Biochemist: A lone tryptophan sits in one of the helices lining this site on carbon monoxide dehydrogenase, the target for a 69-residue minibinder.

The target reads: MNMSGEERIAADRDAVWRGLNDADILKRCIPGCQSLELISPTELAAVVKIKIGPVSASFNGTVVLSNLNPPASYTISGEGKGGIAGFAKGGADVTLLDEGAETVLRYDVKAEIGGKLAQLGSRLVDSTARKLAQQFFADFNLAVSGEAEAAS

The starting binder reads: SPRLLRIFFRKTQRFIERKVEEFREELKRRGGGDGDDEEEEEILRAVIFLLGFLRLLFSIIFLFAVSSQ

Predicted starting complex, target first:
């Protein structure tokens, strides 16, 4: 499955690039994140446990940065291993466009998923993953723009 | 800001919860409403894993993009 888009960020490109090191804030904000650590300057390891009602899933994830061209572009690649729940791979090519006091972040996300989800059919799984991405990026853009308070 | 991120992630978590429930209802429809609870649980665990992994991946894209704001 593929997804691409752009987000306009109210910070200059160097400021956006420097944010690459702030995994501790993300660890504290992601629900179920048990650990999120830099193994090296370009590798993160995560342990996540998520419970929804009586059902829970745990997975170990690794994310690797590559093709670093500071402050303009990078690639993210990741794997998730959830034991009997399955295996996932994903990645994104990210480009930061310099627009002075603002930055346009362009992304192209690709993901491959395996495991027991084949019983539901790949079409339903792909649709759900795309809906999550649409919701995530839309809500994120609103949150960083402060739009939740603009109507008041 | 960590406050805005927590609000954002709470919204995303609720979205995931709704999708897992939609899958639960779909599984009951396909299995006649009484299905194998253990098999249903295994499939739902895989859905939670998928959505959790994608959320992690997307978050890392944006963490790098916004942590300096």
């Amino acid at each position: 499955m593929n997804m691409s888009g752009e987000e306009r960020i109210a910070a200059d490109r160097d400021a956006v690039w420097r944010g690459l090191n702030d995994a501790d804030i993300l660890k504290r904000c992601i629900p179920g994140c048990q650990s999120l650590e830099l193994i090296s300057p370009t590798e993160l390891a995560a342990v996540v446990k998520i419970k929804i009602g009586p059902v829970s899933a745990s997975f170990n994830g690794t994310v690797v940065l590559s093709n670093l061209n500071p402050p303009a572009s990078y690639t993210i690649s990741g794997e998730g291993k959830g034991g009997i729940a399955g295996f996932a791979k994903g990645g994104a090519d990210v480009t930061l466009l310099d627009e002075g006091a603002e930055t346009v972040l362009r992304y192209d996300v690709k993901a491959e998923i395996g495991g027991k989800l084949a019983q539901l059919g790949s079409r339903l799984v792909d649709s759900t993953a795309r809906k999550l991405a649409q919701q995530f990026f839309a809500d994120f853009n609103l949150a960083v723009s402060g739009e939740a308070e603009a109507a008041s | 800001s960590p406050r805005l991120l927590r609000i954002f992630f709470r919204k995303t978590q609720r979205f995931i919860e709704r999708k897992v429930e939609e899958f639960r209802e779909e599984l009951k429809r396909r299995g006649g409403g009484d299905g194998d609870d253990e098999e249903e649980e295994e499939i739902l665990r895989a859905v939670i894993f998928l959505l959790g992994f994608l959320r992690l991946l997307f978050s890392i894209i944006f963490l790098f993009a916004v942590s300096s704001q």

Structural biologist: All structures and effects on binding here are computed, not measured, and reflect how a prediction model judges the interface. Mutations are in the binder; the residues they touch are the target's.

Biochemist: What about phenylalanine in place of Arg55 and proline in place of Phe62?

Structural biologist: Arg55 hydrogen-bonds to the backbone of Pro31, and Phe62 lies against Phe136, Phe137 and Phe140. Predicted binding is sharply reduced. Phe55 adds Ile30 and Phe136 but loses the hydrogen bond, while Pro62 touches only Leu20 and may distort its helix.

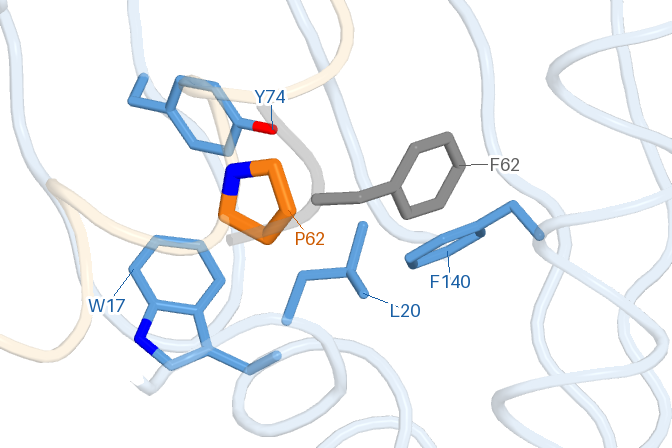
Proline in place of Phe62 near Trp17, Leu20 and Phe140, with the old binder overlaid on the new pose (old side chain gray, new orange, target residues blue). In every panel, a dashed line is a polar contact in that particular model; the discussion ignores those that don't recur across predictions.

Biochemist: Methionine in place of Pro2, and valine in place of Phe23?

Structural biologist: Pro2 grazes Ile25 and Cys29; Phe23 covers Leu124 and Thr128. Predicted binding is essentially unchanged, so the parent sequence stays. Met2 finds Arg28 and Val23 finds Leu120, perhaps offsetting the losses.

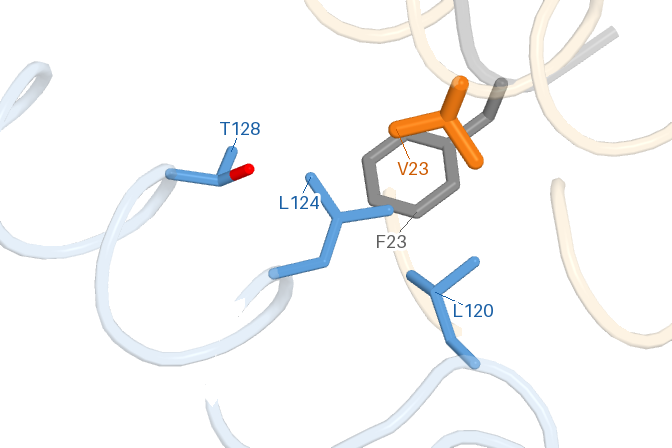
Valine in place of Phe23, with Leu120, Leu124 and Thr128.

Biochemist: Leucine in place of Phe62, and phenylalanine in place of Val66?

Structural biologist: Phe62 meets those three phenylalanines, and Val66 only Phe140. The pair is expected to help, and joins the parent sequence. Leu62 keeps all three rings and adds Trp17, while Phe66 reaches Ile9, Arg13, Trp17 and Thr103. Together they probably cover the tryptophan's greasy surface better.

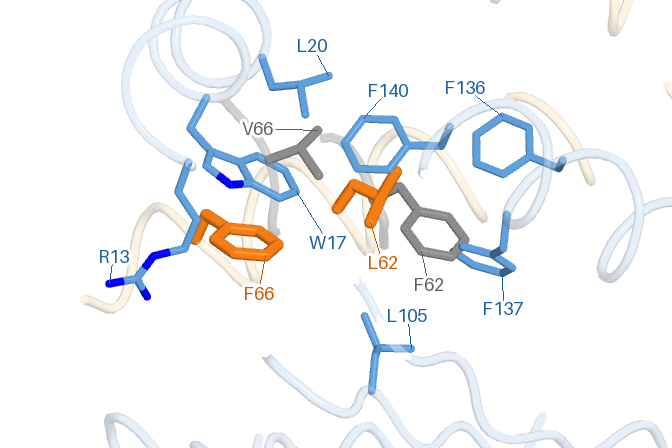
Leucine in place of Phe62 and phenylalanine in place of Val66, with Arg13, Trp17, Phe136, Phe137 and Phe140.

Biochemist: Proline in place of Ala46, phenylalanine in place of Leu56, and tyrosine in place of Leu63?

Structural biologist: The old residues touch, respectively, Leu117; the target's own Ala46; and Leu20, Asn21 and Leu26. Predicted binding is improved, and all three are carried forward. Pro46 adds Ala85, Tyr63 keeps the same partners, and Phe56 spreads onto Phe59, Gly61 and Val63. That ring may fill spare room, though no mutation is isolated.

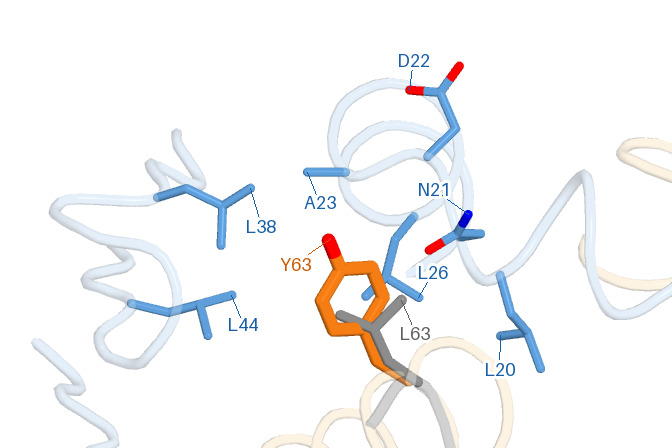
Tyrosine in place of Leu63, with Leu20, Asn21 and Leu26.

Biochemist: Arginine in place of Phe8, and tyrosine in place of Phe15?

Structural biologist: Phe8 rests on Phe136, Asp139 and Phe140; Phe15 on Lys131, Leu132 and Gln135. This variant is predicted to be strongly deleterious. Tyr15 keeps its neighbors. Arg8 forms a salt bridge with Asp139 but abandons both rings, probably a poor trade.

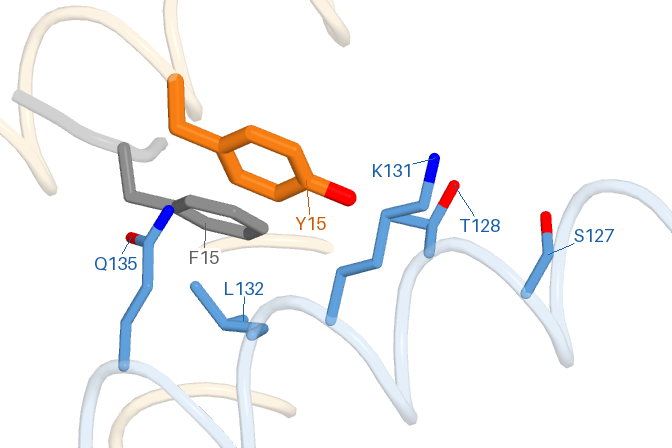
Tyrosine in place of Phe15, with Lys131, Leu132 and Gln135.

Biochemist: Leucine in place of Gln13, glutamate in place of Arg45, and tyrosine in place of Leu50?

Structural biologist: Gln13 touches Pro31, Arg45 hydrogen-bonds to the Ser56 backbone, and Leu50 meets Met1 and Leu117. The combination is expected to hurt badly. Tyr50 gains Ala111, Ile113 and Val125, but Leu13 hardly reaches Pro31 and Glu45 cannot donate that hydrogen bond. Those losses may dominate.

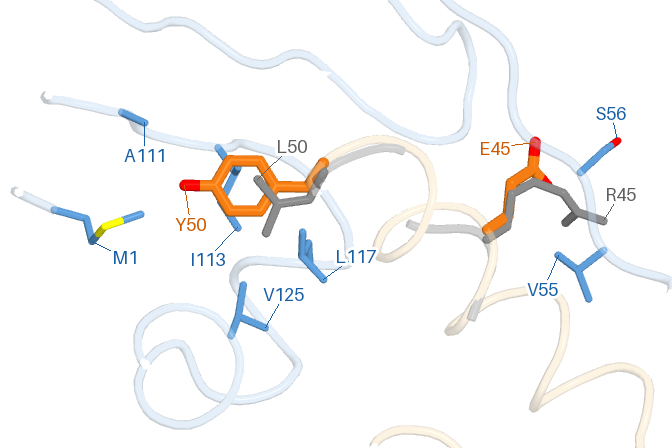
Tyrosine in place of Leu50 and glutamate in place of Arg45, with Ser56, Ala111, Ile113, Leu117 and Val125.

Biochemist: Asparagine in place of Leu5, and isoleucine in place of Ser59?

Structural biologist: Leu5 contacts Gly19, Leu20 and Cys29; Ser59 contacts Ile30. Predicted binding is greatly reduced. Asn5 merely brushes Cys29, giving up nonpolar packing. Ile59 adds Phe136 but may crowd the binder's Phe9, which loses Leu26 and Ile30.

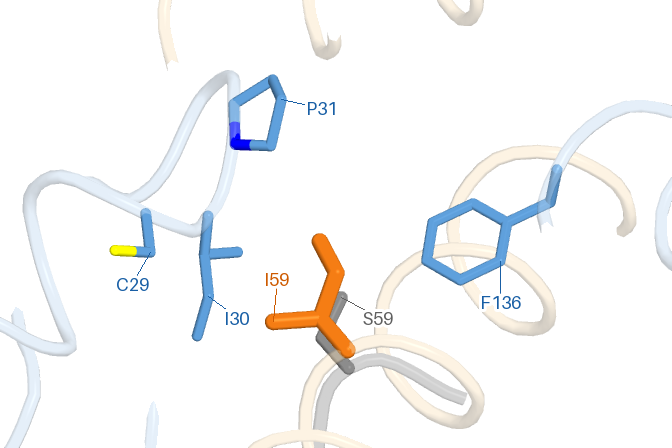
Isoleucine in place of Ser59, with Ile30 and Phe136.

Biochemist: Aspartate in place of Glu17, and leucine in place of Phe23?

Structural biologist: Glu17 leans on Ile52, and Phe23 now spans Leu124, Val125 and Thr128. The mutations are expected to hurt. Asp17 scarcely reaches Ile52, and Leu23 retains only Leu124. Since the variant with valine at 23 is predicted neutral, losing the ring may not be the whole explanation.

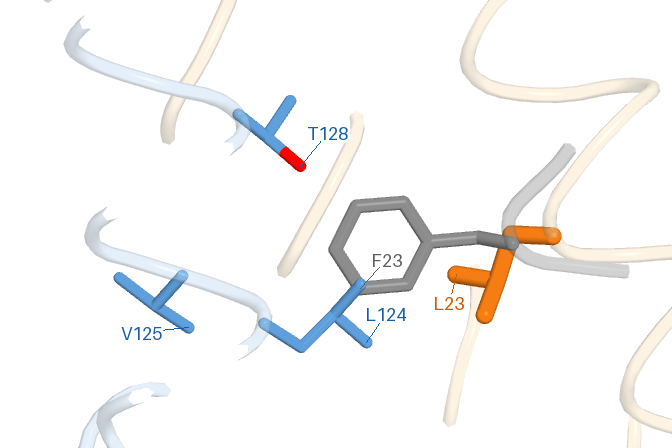
Leucine in place of Phe23, with Leu124, Val125 and Thr128.

Biochemist: Asparagine in place of Glu41, arginine in place of Glu42, and arginine in place of Phe64?

Structural biologist: Glu41 touches Val55, Glu42 forms a salt bridge with Lys116, and Phe64 nestles against Leu44, Leu65 and Tyr74. Predicted binding is reduced. Asn41 keeps Val55, Arg42 has no lasting partner, and Arg64 switches to Trp17, hydrogen-bonding to its backbone. Losing either the salt bridge or the hydrophobic packing could be responsible.

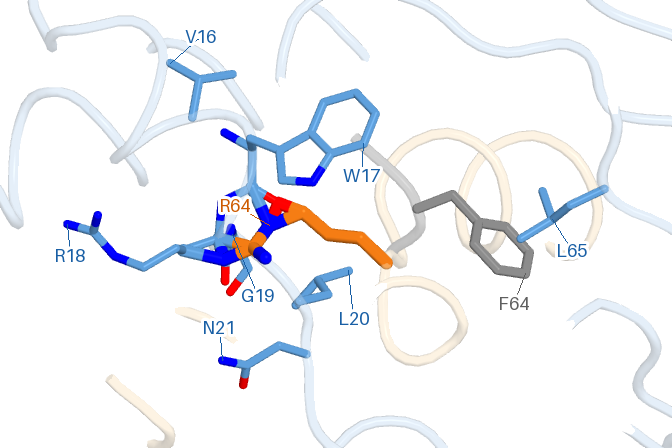
Arginine in place of Phe64, with Trp17, Leu20 and Leu65.

Biochemist: Leucine in place of Phe64, and tyrosine in place of Phe66?

Structural biologist: Phe64 occupies that same patch, while Phe66 meets Arg13, Trp17, Leu20 and Phe140. The pair is predicted to be deleterious. Leu64 touches Leu65 and Ile76 but loses Tyr74, and Tyr66 only skims Trp17. Its hydroxyl may suit these largely nonpolar surroundings poorly.

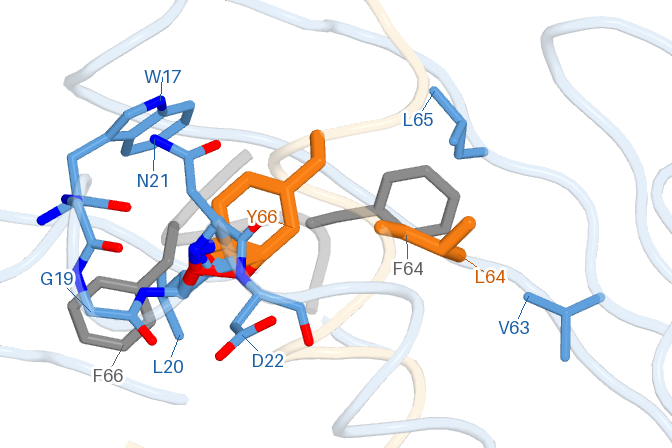
Tyrosine in place of Phe66 and leucine in place of Phe64 near Trp17, Leu20 and Leu65, with the old binder overlaid on the new pose.

Biochemist: Tyrosine in place of Leu50, this time with methionine in place of Ile60?

Structural biologist: Leu50 touches Met1 and Leu117; Ile60 touches Leu44 and Val63. This is predicted to be beneficial, and both enter the parent sequence. Tyr50 lies among Ala88, Glu112, Ile113, Leu117 and Val125 and hydrogen-bonds to the Ala111 backbone, while Met60 extends to Leu36. Both plausibly fill more space, which suggests that tyrosine's earlier companions caused that variant's predicted loss.

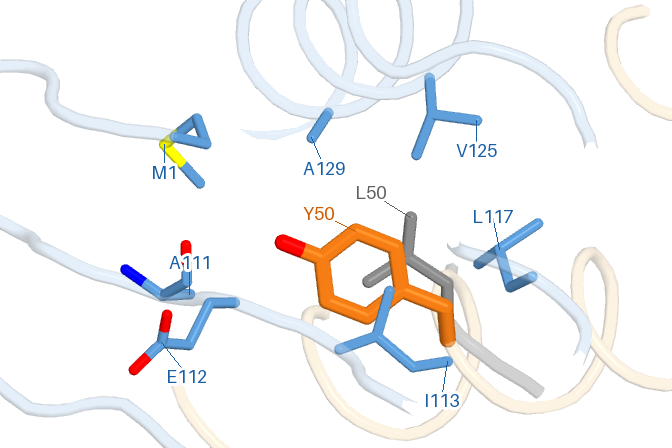
Tyrosine in place of Leu50, with Ala111, Ile113, Leu117 and Val125.

Biochemist: Leucine in place of Phe9, isoleucine in place of Phe23, and phenylalanine in place of Leu57?

Structural biologist: Phe9 covers Leu26, Cys29, Ile30 and Pro31; Phe23 covers Leu124, Val125 and Thr128; Leu57 touches Gly90. Predicted binding is reduced. Leu9 loses Leu26, and Ile23 shifts to Leu120. Phe57 gains many neighbors, including Val63, Ile76 and Ala92, but may be cramped or simply fail to compensate.

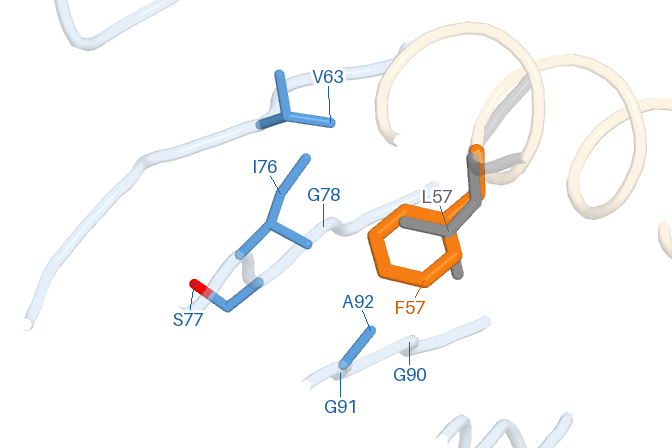
Phenylalanine in place of Leu57, with Val63, Ile76, Gly90 and Ala92.

Biochemist: Glutamine in place of Ile43, and alanine in place of Leu51?

Structural biologist: Ile43 sits on Leu120, and Leu51 on Thr128 and Leu132. These are expected to hurt. Gln43 and Ala51 make only glancing contact with the respective leucines, probably leaving hydrophobic surface uncovered.

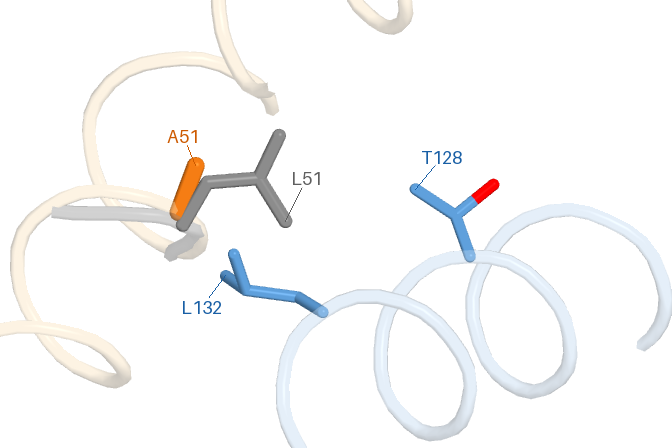
Alanine in place of Leu51, with Thr128 and Leu132.

Biochemist: Valine in place of Leu44, and leucine in place of Gln69?

Structural biologist: The binder's Leu44 grazes Val55, and Gln69 has no regular partner. Predicted binding is reduced. Val44 loses touch, while Leu69 finds Leu65. The contacts offer no clear explanation.

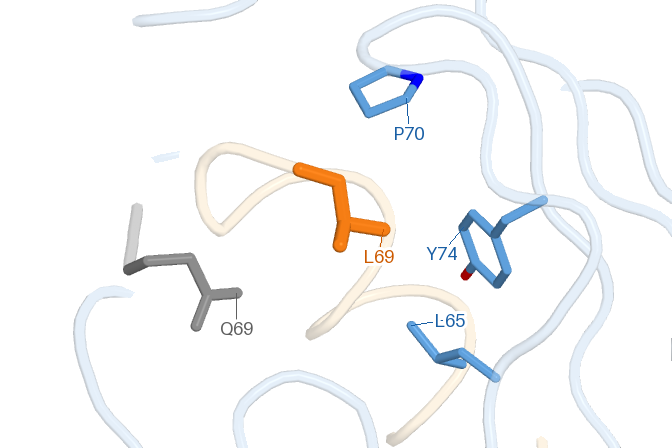
Leucine in place of Gln69 near Leu65, Pro70 and Tyr74, with the old binder overlaid on the new pose.

Biochemist: Tyrosine in place of Ile16, and methionine in place of Ile43?

Structural biologist: Ile16 lightly touches Ile52 and Leu132; Ile43 sits on Leu120. The variant is expected to hurt severely. Yet Tyr16 engages Ile50 and Ile52, and Met43 adds Lys116. Crowding is possible, but these gains do not explain the result.

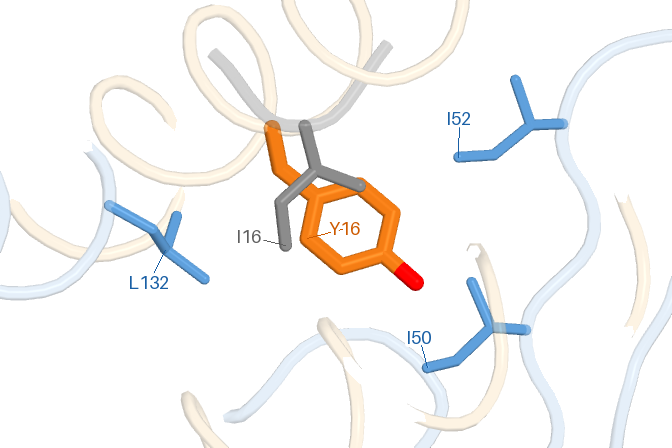
Tyrosine in place of Ile16, with Ile50, Ile52 and Leu132.

Biochemist: Methionine in place of Ile16, phenylalanine in place of Pro46, and glutamate in place of Phe58?

Structural biologist: Ile16 makes those light contacts, Pro46 meets Ala85 and Leu117, and Phe58 lies among Val109, Leu132, Ala133, Phe136 and Phe137. Predicted binding is drastically reduced. Met16 moves to Pro31, and Phe46 to Ile113 and Gly121. Glu58 loses Val109 and Leu132 and puts a charge in a hydrophobic pocket, the likeliest culprit.

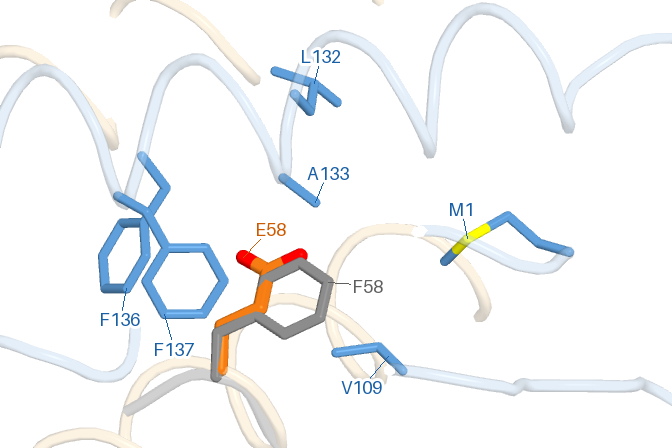
Glutamate in place of Phe58, with Val109, Leu132, Ala133, Phe136 and Phe137.

Biochemist: Which design comes out best?

Structural biologist: The one carrying Pro46, Tyr50, Phe56, Met60, Leu62, Tyr63 and Phe66. Its predicted binding is much improved over the start, with a confidently modelled interface.

It reads: SPRLLRIFFRKTQRFIERKVEEFREELKRRGGGDGDDEEEEEILRPVIFYLGFLRFLFSMILYFAFSSQ

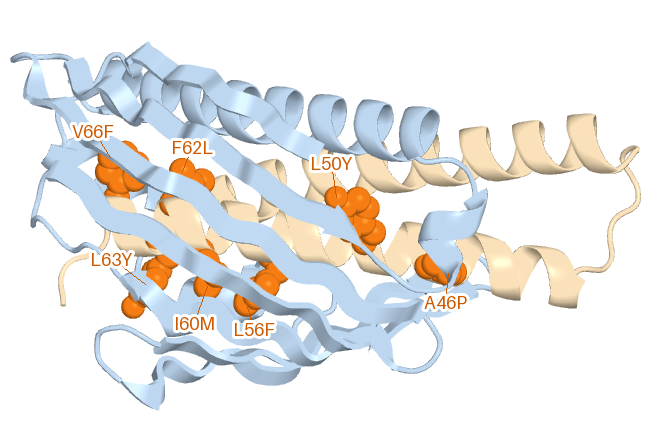
The final complex, with the target pale blue, the binder pale orange and side chains that differ from the start as orange spheres.

Biochemist: So what does this target want?

Structural biologist: The predictions favor broad hydrophobic packing, led by the binder's second helix, though grouped mutations leave individual credit uncertain. On that helix they favor phenylalanines at 56, 58, 64 and 66, leucines at 51 and 62, methionine at 60, and a tyrosine at 50 that hydrogen-bonds to the target backbone, as Arg45 does. Phe49 and Phe53, never varied, lie across the target's glycine-rich strands. On the first helix, they favor keeping Leu5, Phe8 and Phe9 against nonpolar surface.

They disfavor variants with charges at 8, 58 or 64, proline at 62, polar residues at 5 or 43, or extra bulk at 16. More contacts alone do not ensure better predicted binding.